# An antibody Fv against a Flavobacteriaceae RNA-binding protein

The starting design was an antibody Fv that sat across strands, loops and helices of an RNA-binding protein from unclassified Flavobacteriaceae.

Target sequence: MRIDQFLWNIRYFKSRSQSTNACKKGKIKLNNKIIKPSKEIGIGEIIEIRKKQNNFKIKISDIPKKRVGPKISNLYFEDLTDYSILKKNQMINISKKIERNEKGRPTKKQRREIDNFLN

Starting design: VH: QVQLVQSGAEVKKPGASVKVSCKASGYTFTTSYISWVRQAPGQGIEWMGWIYPLEDEANYAQKVQGRVTMTTDRSTSTAYMDLRSLRSDDTAVYYCARTGGGTSSVSDDPTRRYVWGQGTTVTVSS VL: DVVMTQSPLSLPVTLGQPASISCRSSQSLVTSMGANNLNWFQQRPGQSPRRLIYKLDFRDSGVPDRFSGSGSGTDFTLKISRVEAEDVGFYYCMQSLGLRYTFGGGTKVEIK

Predicted structure:
Amino acid sequence: MRIDQFLWNIRYFKSRSQSTNACKKGKIKLNNKIIKPSKEIGIGEIIEIRKKQNNFKIKISDIPKKRVGPKISNLYFEDLTDYSILKKNQMINISKKIERNEKGRPTKKQRREIDNFLN
Amino acid sequence: QVQLVQSGAEVKKPGASVKVSCKASGYTFTTSYISWVRQAPGQGIEWMGWIYPLEDEANYAQKVQGRVTMTTDRSTSTAYMDLRSLRSDDTAVYYCARTGGGTSSVSDDPTRRYVWGQGTTVTVSS
Amino acid sequence: DVVMTQSPLSLPVTLGQPASISCRSSQSLVTSMGANNLNWFQQRPGQSPRRLIYKLDFRDSGVPDRFSGSGSGTDFTLKISRVEAEDVGFYYCMQSLGLRYTFGGGTKVEIK
Repeated sequence: MRIDQFLWNIRYFKSRSQSTNACKKGKIKLNNKIIKPSKEIGIGEIIEIRKKQNNFKIKISDIPKKRVGPKISNLYFEDLTDYSILKKNQMINISKKIERNEKGRPTKKQRREIDNFLN
Repeated sequence: QVQLVQSGAEVKKPGASVKVSCKASGYTFTTSYISWVRQAPGQGIEWMGWIYPLEDEANYAQKVQGRVTMTTDRSTSTAYMDLRSLRSDDTAVYYCARTGGGTSSVSDDPTRRYVWGQGTTVTVSS
Repeated sequence: DVVMTQSPLSLPVTLGQPASISCRSSQSLVTSMGANNLNWFQQRPGQSPRRLIYKLDFRDSGVPDRFSGSGSGTDFTLKISRVEAEDVGFYYCMQSLGLRYTFGGGTKVEIK
């Protein structure tokens, strides 16, 4: 099964075109290599997905024959993402927005985001 | 049929090391994690770590980090757990388990079940 | 590491009656990938552990439908709808969030 088909079948992307485009834009790695949308995948292989400056990592547990329902989609992979790194990246991004927004004072929205992150 | 067969019981002194083996059969060895757990007498189950044979990637529980090494031999489909600097509180039954490989929600595939070894008793005494 | 707290430690039950075991995690087990990273294991006397439930509420192959899992982010329950004699033993929750797993302390189920 092609990697772009797989990511669509497990509902990671809302459409096949989004999955194919993510591969073409170099947002998808298989076994630490950027790949073409047509790359074939196998059970046990590692997919890394860049989304909004975050890196997600999954191991393929099984290969579906068709697009699966949302309830069972997560049975086809194991989530290997290090969420402590994602929390750090979120805080860095908030800090960069404050620096860019001139006055060094957080907006109401940015303050809520910081408060949510710290809680 | 999927099977994990562990090495025999061991008696060790404090400060020694032990290496427990876990021979796998009946499935593709490289596609599933091997987890190691232990159970001290009269106690609950403690996860020690897992190893993924395809990548030789291991992750260890914080309590045993620095004292444990998990390895595999793909040619013999065997996983190993080496625990060093043994203490009396390392006395336990040690289990390997096949974990990770996908479970189809619509099939009863025995090659994808959680499968456990028979256990290896390690006794650490003076 | 995520701390898993089970209750009760001992659960005497009557055959044919329901039983319920609680487990609480020190942090949420739900991720942006949508998986609930909670598992339930059974250990019958003198046997190796057996997985009953994975990803919160999915029964493993060959597990009777009298076992069900439920819960939210940090609070989880294993239910046995009608206890049978073969259900005697220890029950453990286990979290599988990220790269380091942890078990709860266990619950002994025994017949009154």

All structures and effects on binding were computational predictions, not measurements. Numbering is sequential along each chain, and binder residues are marked heavy or light.

Heavy Y33 and Y52 lay against target K59, while heavy R112 formed a salt bridge with target D62. The light chain covered the target surface from K71 to Y83, with light Y54 and F58 resting on target L75.

## Light D to Y at position 57 and L to T at position 97

Light D57, in CDR-L2, formed a salt bridge with target K71, and light L97, in CDR-L3, leaned on target Y83. The complex bearing both substitutions was predicted to be far looser than the starting one.

The variant could not be placed reliably and was dropped. Tyrosine cannot supply the charge that paired with the lysine, and threonine offers an aromatic ring less nonpolar surface, so either substitution could have been responsible.

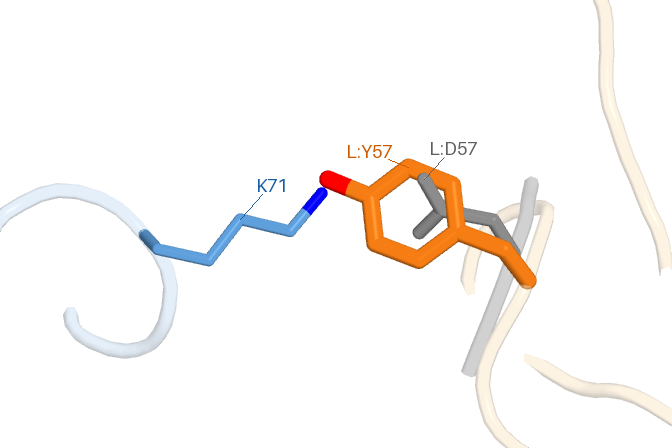
Light D to Y at position 57, laid onto the earlier pose near target K71, with the old side chain gray, the new one orange and the target blue. Each close-up shows one of several predicted models, with close polar atoms joined by dashes; the text follows the consensus of the predictions, so the two can differ.

## Heavy Y to L at position 52, G to T at position 102 and S to D at position 105

Heavy Y52, in CDR-H2, touched target G44 and K59 and hydrogen-bonded to the G44 backbone. In CDR-H3, heavy G102 grazed target S61 and L75, and heavy S105 had no lasting contact. With these substitutions, the target was expected to find the Fv a far looser partner.

No dependable pose emerged, and the parent sequence stood. Losing the tyrosine's hydrogen bond or the glycine's flexibility may have mattered, but the effects were not separated.

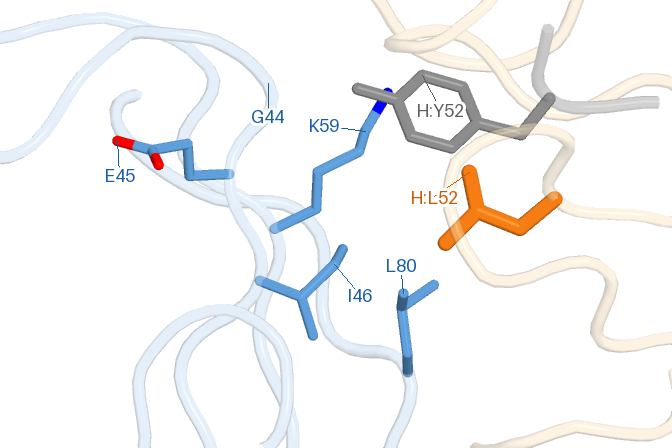
Heavy Y to L at position 52, with target G44, I46 and K59.

## Heavy E to Q at position 55 and T to V at position 103

Heavy E55, in CDR-H2, only brushed target N31 and I46, as heavy T103, in CDR-H3, did target L75. As a result of the two substitutions, predicted affinity increased, and this variant became the parent sequence.

Heavy Q55 settled against target I46, while heavy V103 skimmed target D62 and L75. Light K55 gained contact with target L75 and a salt bridge with target E78, although light D57 and F58 let go of target K71. Both new side chains were less polar, which plausibly suited their hydrophobic neighbors.

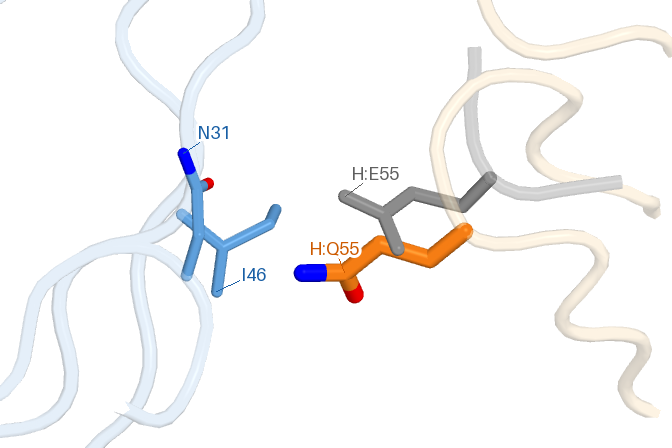
Heavy E to Q at position 55, with target N31 and I46.

## Light L to D at position 99

Light L99, in CDR-L3, rested against target L80 and D82. Grafting aspartate onto the parent sequence here loosened its modelled grip, and the variant was set aside.

Light D99 sat close to the like charge of target D82 and lacked the leucine's packing. In this pose, that cost apparently outweighed a restored salt bridge between light D57 and target K71.

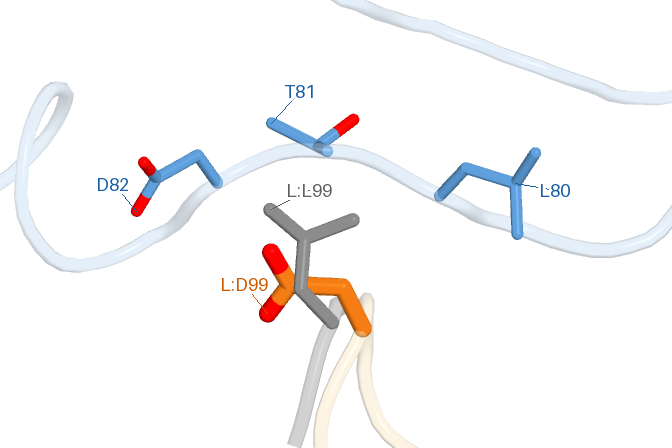
Light L to D at position 99, with target L80, T81 and D82.

## Light K to W at position 55

Light K55, in CDR-L2, lay along target L75 and paired with target E78. Tryptophan was predicted to make the Fv bind far worse.

The variant had no trustworthy pose and was discarded. A bulky, neutral ring was probably a poor replacement for a slender, positive side chain in this part of the interface.

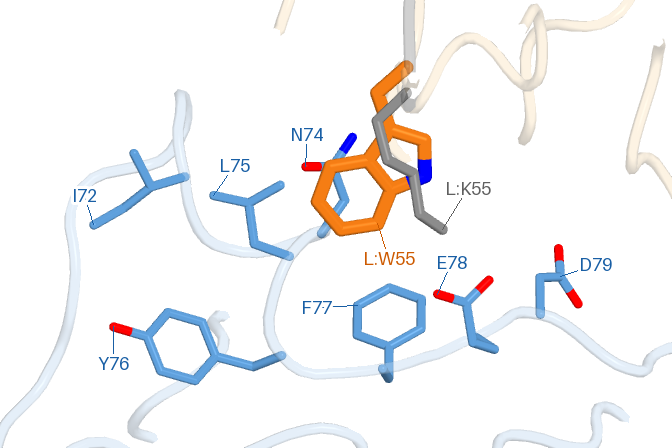
Light K to W at position 55, laid onto the earlier pose near target N74, L75, F77 and E78.

## Heavy T to N at position 99

Heavy T99, in CDR-H3, made no consistent contact with the target. The complex bearing asparagine was computed to be tighter, and the substitution was carried forward.

Heavy N99 just reached target E78, and heavy T31 gained contact with target G44. An amide can donate a hydrogen bond to a carboxylate, but so faint a contact did not fully explain the gain.

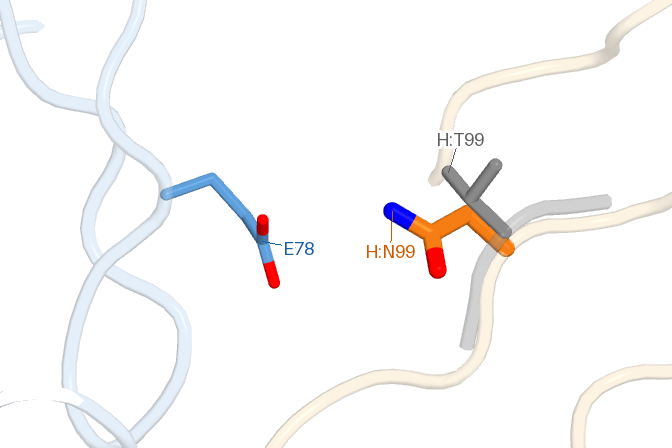
Heavy T to N at position 99, with target E78.

## Heavy Y to L at position 33 and Y to D at position 52, and light Y to R at position 101

Heavy Y33, in CDR-H1, covered target K59 and L80. Heavy Y52 touched target G44, I46 and K59 and hydrogen-bonded to the G44 backbone, while light Y101, in CDR-L3, had no regular partner. With all three replaced, the target was expected to find the Fv a tighter partner, and this became the parent sequence.

Heavy D52 formed a salt bridge with target K59, light R101 formed one with target E78, and heavy L33 touched both of those target residues. The heavy T30 backbone took over a hydrogen bond to target K59 from heavy T31, and heavy L54 met target E45. Complementary charges probably repaid the lost aromatic packing, though no single substitution could be credited.

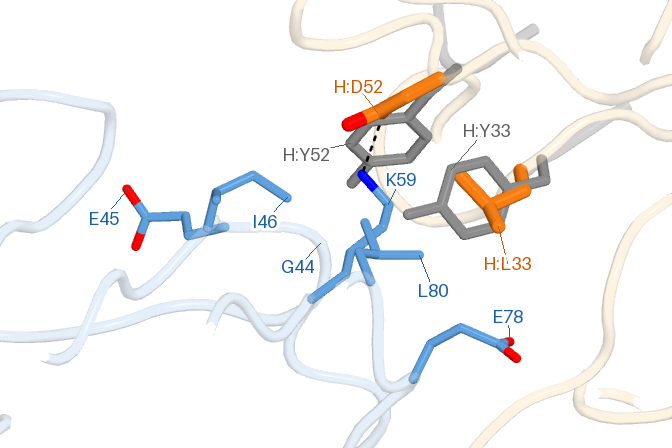
Heavy Y to D at position 52 and Y to L at position 33, with target G44, K59, E78 and L80.

## Heavy S to A at position 104

Heavy S104, in CDR-H3, did not steadily engage the target. After the substitution, predicted affinity held about level, and the parent sequence was kept.

Alanine found no partner either, suggesting that the hydroxyl had contributed little.

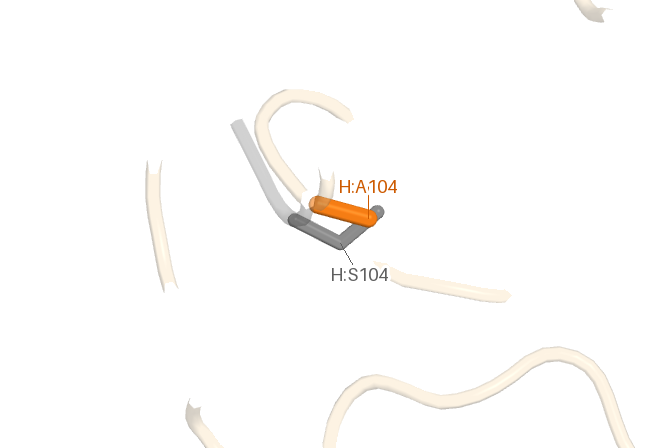
Heavy S to A at position 104, with no target residue close enough to draw.

## Heavy S to D at position 32 and Q to G at position 55

Heavy S32, in CDR-H1, grazed target K59, and heavy Q55 lay against target I46. Grafting both substitutions onto the parent sequence left its modelled grip essentially unchanged, and neither was kept.

Heavy D32 formed no salt bridge with target K59, and heavy G55 lost touch with target I46. Light K55 gained contacts with target N74 and the F77 backbone. The glutamine's packing seemed either dispensable or offset elsewhere.

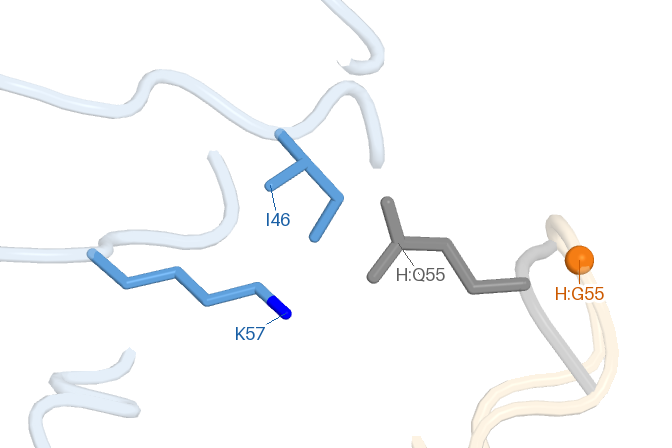
Heavy Q to G at position 55, with target I46 and K57.

## Heavy T to S at position 31 and R to Y at position 112, and light F to I at position 58

Heavy T31, in CDR-H1, touched target I43, and heavy R112, in CDR-H3, paired with target D62. Light F58, in CDR-L2, spanned target K71, I72 and L75. Together, the substitutions were predicted to make the Fv bind far worse, and they were dropped.

Heavy S31 kept only glancing contacts, and heavy Y112 met target D62 without a salt bridge. Light I58 reached only target L75, from which light Y54 withdrew. Lost charge pairing and thinner packing were both plausible causes.

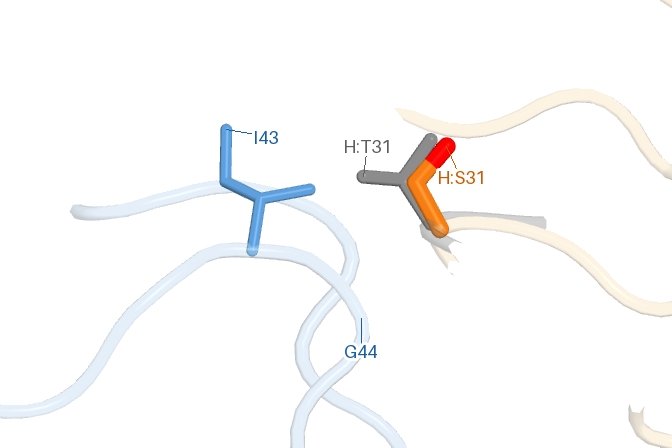
Heavy T to S at position 31, with target I43 and G44.

## Heavy Q to E at position 55

Heavy Q55 rested on target I46, and this substitution restored the starting residue. The resulting complex was predicted to be far looser than with the parent sequence, so glutamine stayed.

No reliable pose was found. Because the two side chains are similar in size, charge was the likely problem. The starting design had accommodated this glutamate, but heavy D52 may since have made another acid in the loop more costly.

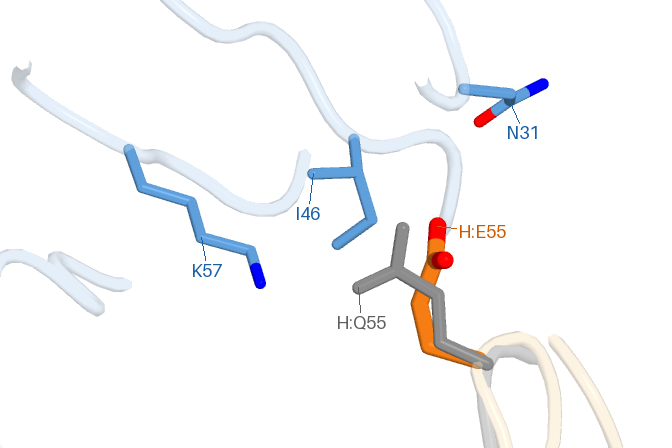
Heavy Q to E at position 55, laid onto the earlier pose near target N31, I46 and K57.

## Heavy L to E at position 33, Q to N at position 55 and V to T at position 103

Heavy L33 touched target K59 and E78, heavy Q55 touched target I46, and heavy V103 lay on target L75 and Y76. With these substitutions, the target was expected to find the Fv much the same partner, and the parent sequence remained.

Heavy E33 and N55 made only faint contacts, and heavy T30, D52 and L54 each lost an interaction. Heavy T103 kept the valine's packing and added a hydrogen bond to target D62. Gains and losses may have cancelled.

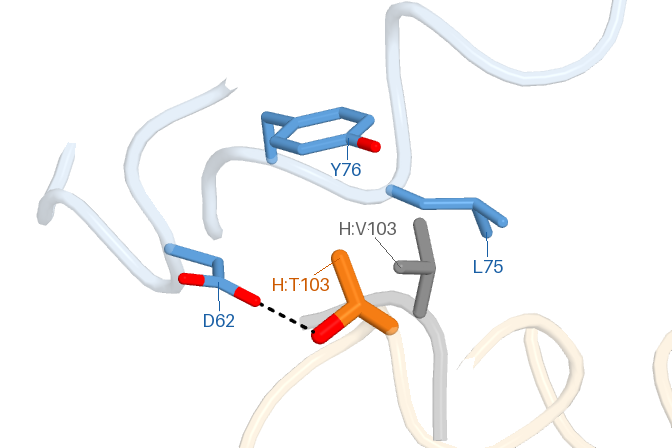
Heavy V to T at position 103, with target D62, L75 and Y76.

## Light L to D at position 99 in the later parent sequence

Light L99 still lay against target L80 and D82, but the parent sequence now carried heavy L33, D52 and N99 and light R101. As a result of the substitution, predicted affinity increased, and aspartate was carried forward.

Light D99 remained near the like charge of target D82, but now nestled against target L80, T81 and D82, with a hydrogen bond between its backbone and that of T81. Heavy L33 reached target L80, and heavy Q55 hydrogen-bonded to target N31. The intervening substitutions may have let the loop seat well enough to outweigh the repulsion.

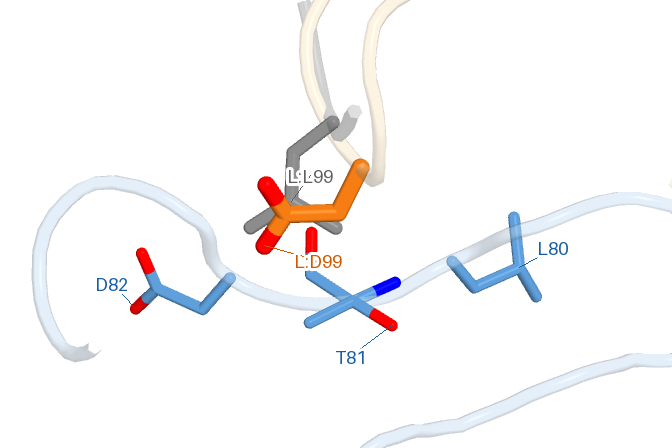
Light L to D at position 99, with target L80, T81 and D82.

## Light D to N at position 99

Light D99 contacted the target loop from L80 to D82. Grafting in its neutral counterpart left the modelled grip about the same, and aspartate was retained.

Light N99 preserved the packing and the backbone hydrogen bond while removing the charge repulsion. Fit therefore seemed to matter more than charge in this setting.

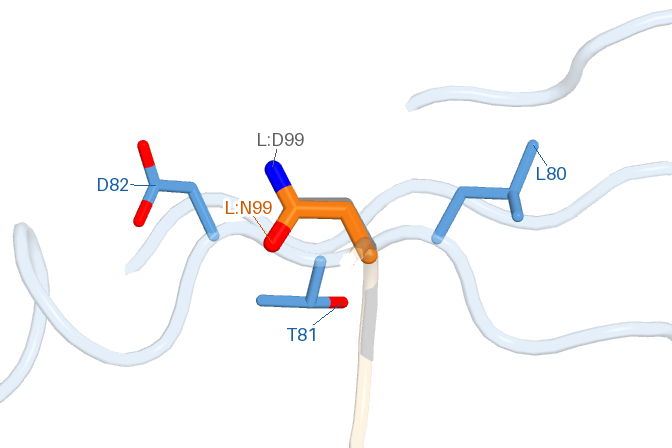
Light D to N at position 99, with target L80, T81 and D82.

## Heavy V to I at position 106

Heavy V106, in CDR-H3, had no persistent target contact. Isoleucine was predicted to make little difference to binding and was not adopted.

Heavy I106 skimmed target I72 and Y76, and heavy V103 gained contact with target D62. These additions were probably too marginal to count.

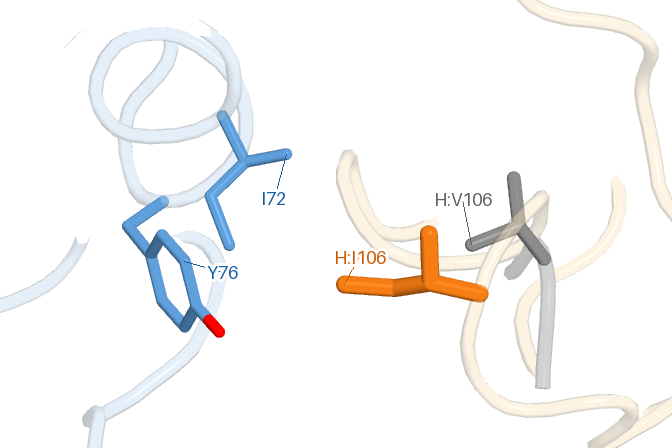
Heavy V to I at position 106, with the old binder laid onto the new pose near target I72 and Y76.

## The final design and what the target wanted

The best design carried heavy L33, D52, Q55, N99 and V103 with light D99 and R101. It was predicted to bind far better than the start, through a confidently modelled interface.

Final design: VH: QVQLVQSGAEVKKPGASVKVSCKASGYTFTTSLISWVRQAPGQGIEWMGWIDPLQDEANYAQKVQGRVTMTTDRSTSTAYMDLRSLRSDDTAVYYCARNGGGVSSVSDDPTRRYVWGQGTTVTVSS VL: DVVMTQSPLSLPVTLGQPASISCRSSQSLVTSMGANNLNWFQQRPGQSPRRLIYKLDFRDSGVPDRFSGSGSGTDFTLKISRVEAEDVGFYYCMQSLGDRRTFGGGTKVEIK

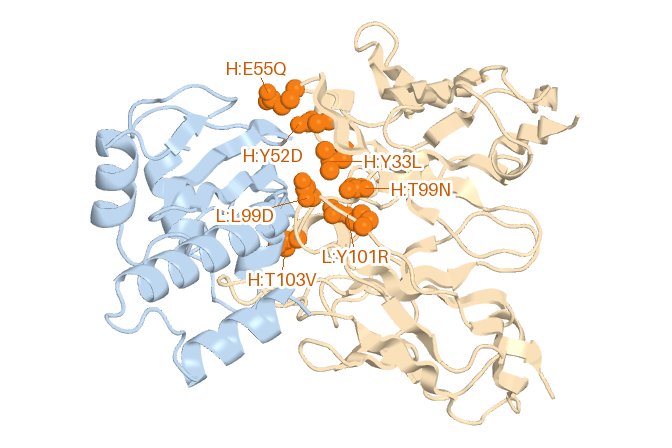
The whole final complex, with the target pale blue, the binder pale orange and side chains that differ from the start as orange spheres.

The predictions favored complementary partners for the target's charges: acids at heavy 52, heavy 57 and light 57 for target K59, K57 and K71, respectively, and arginine at light 101 with an amide at heavy 99 for target E78. They also favored nonpolar cover for target L75 from heavy V103 and light Y54, K55 and F58, for target L80 from heavy L33 and W50, and for target Y83 from light T31 and L97. Most of these roles were inferred from contacts or grouped substitutions.

Single substitutions supported neutral glutamine at heavy 55, asparagine at heavy 99 and lysine at light 55. Aspartate or asparagine suited light 99, although aspartate helped only after other positions had changed. The predictions argued against glutamate at heavy 55, tryptophan at light 55, and combinations that removed the charge of light D57 or heavy R112 while trimming hydrophobic side chains at the interface.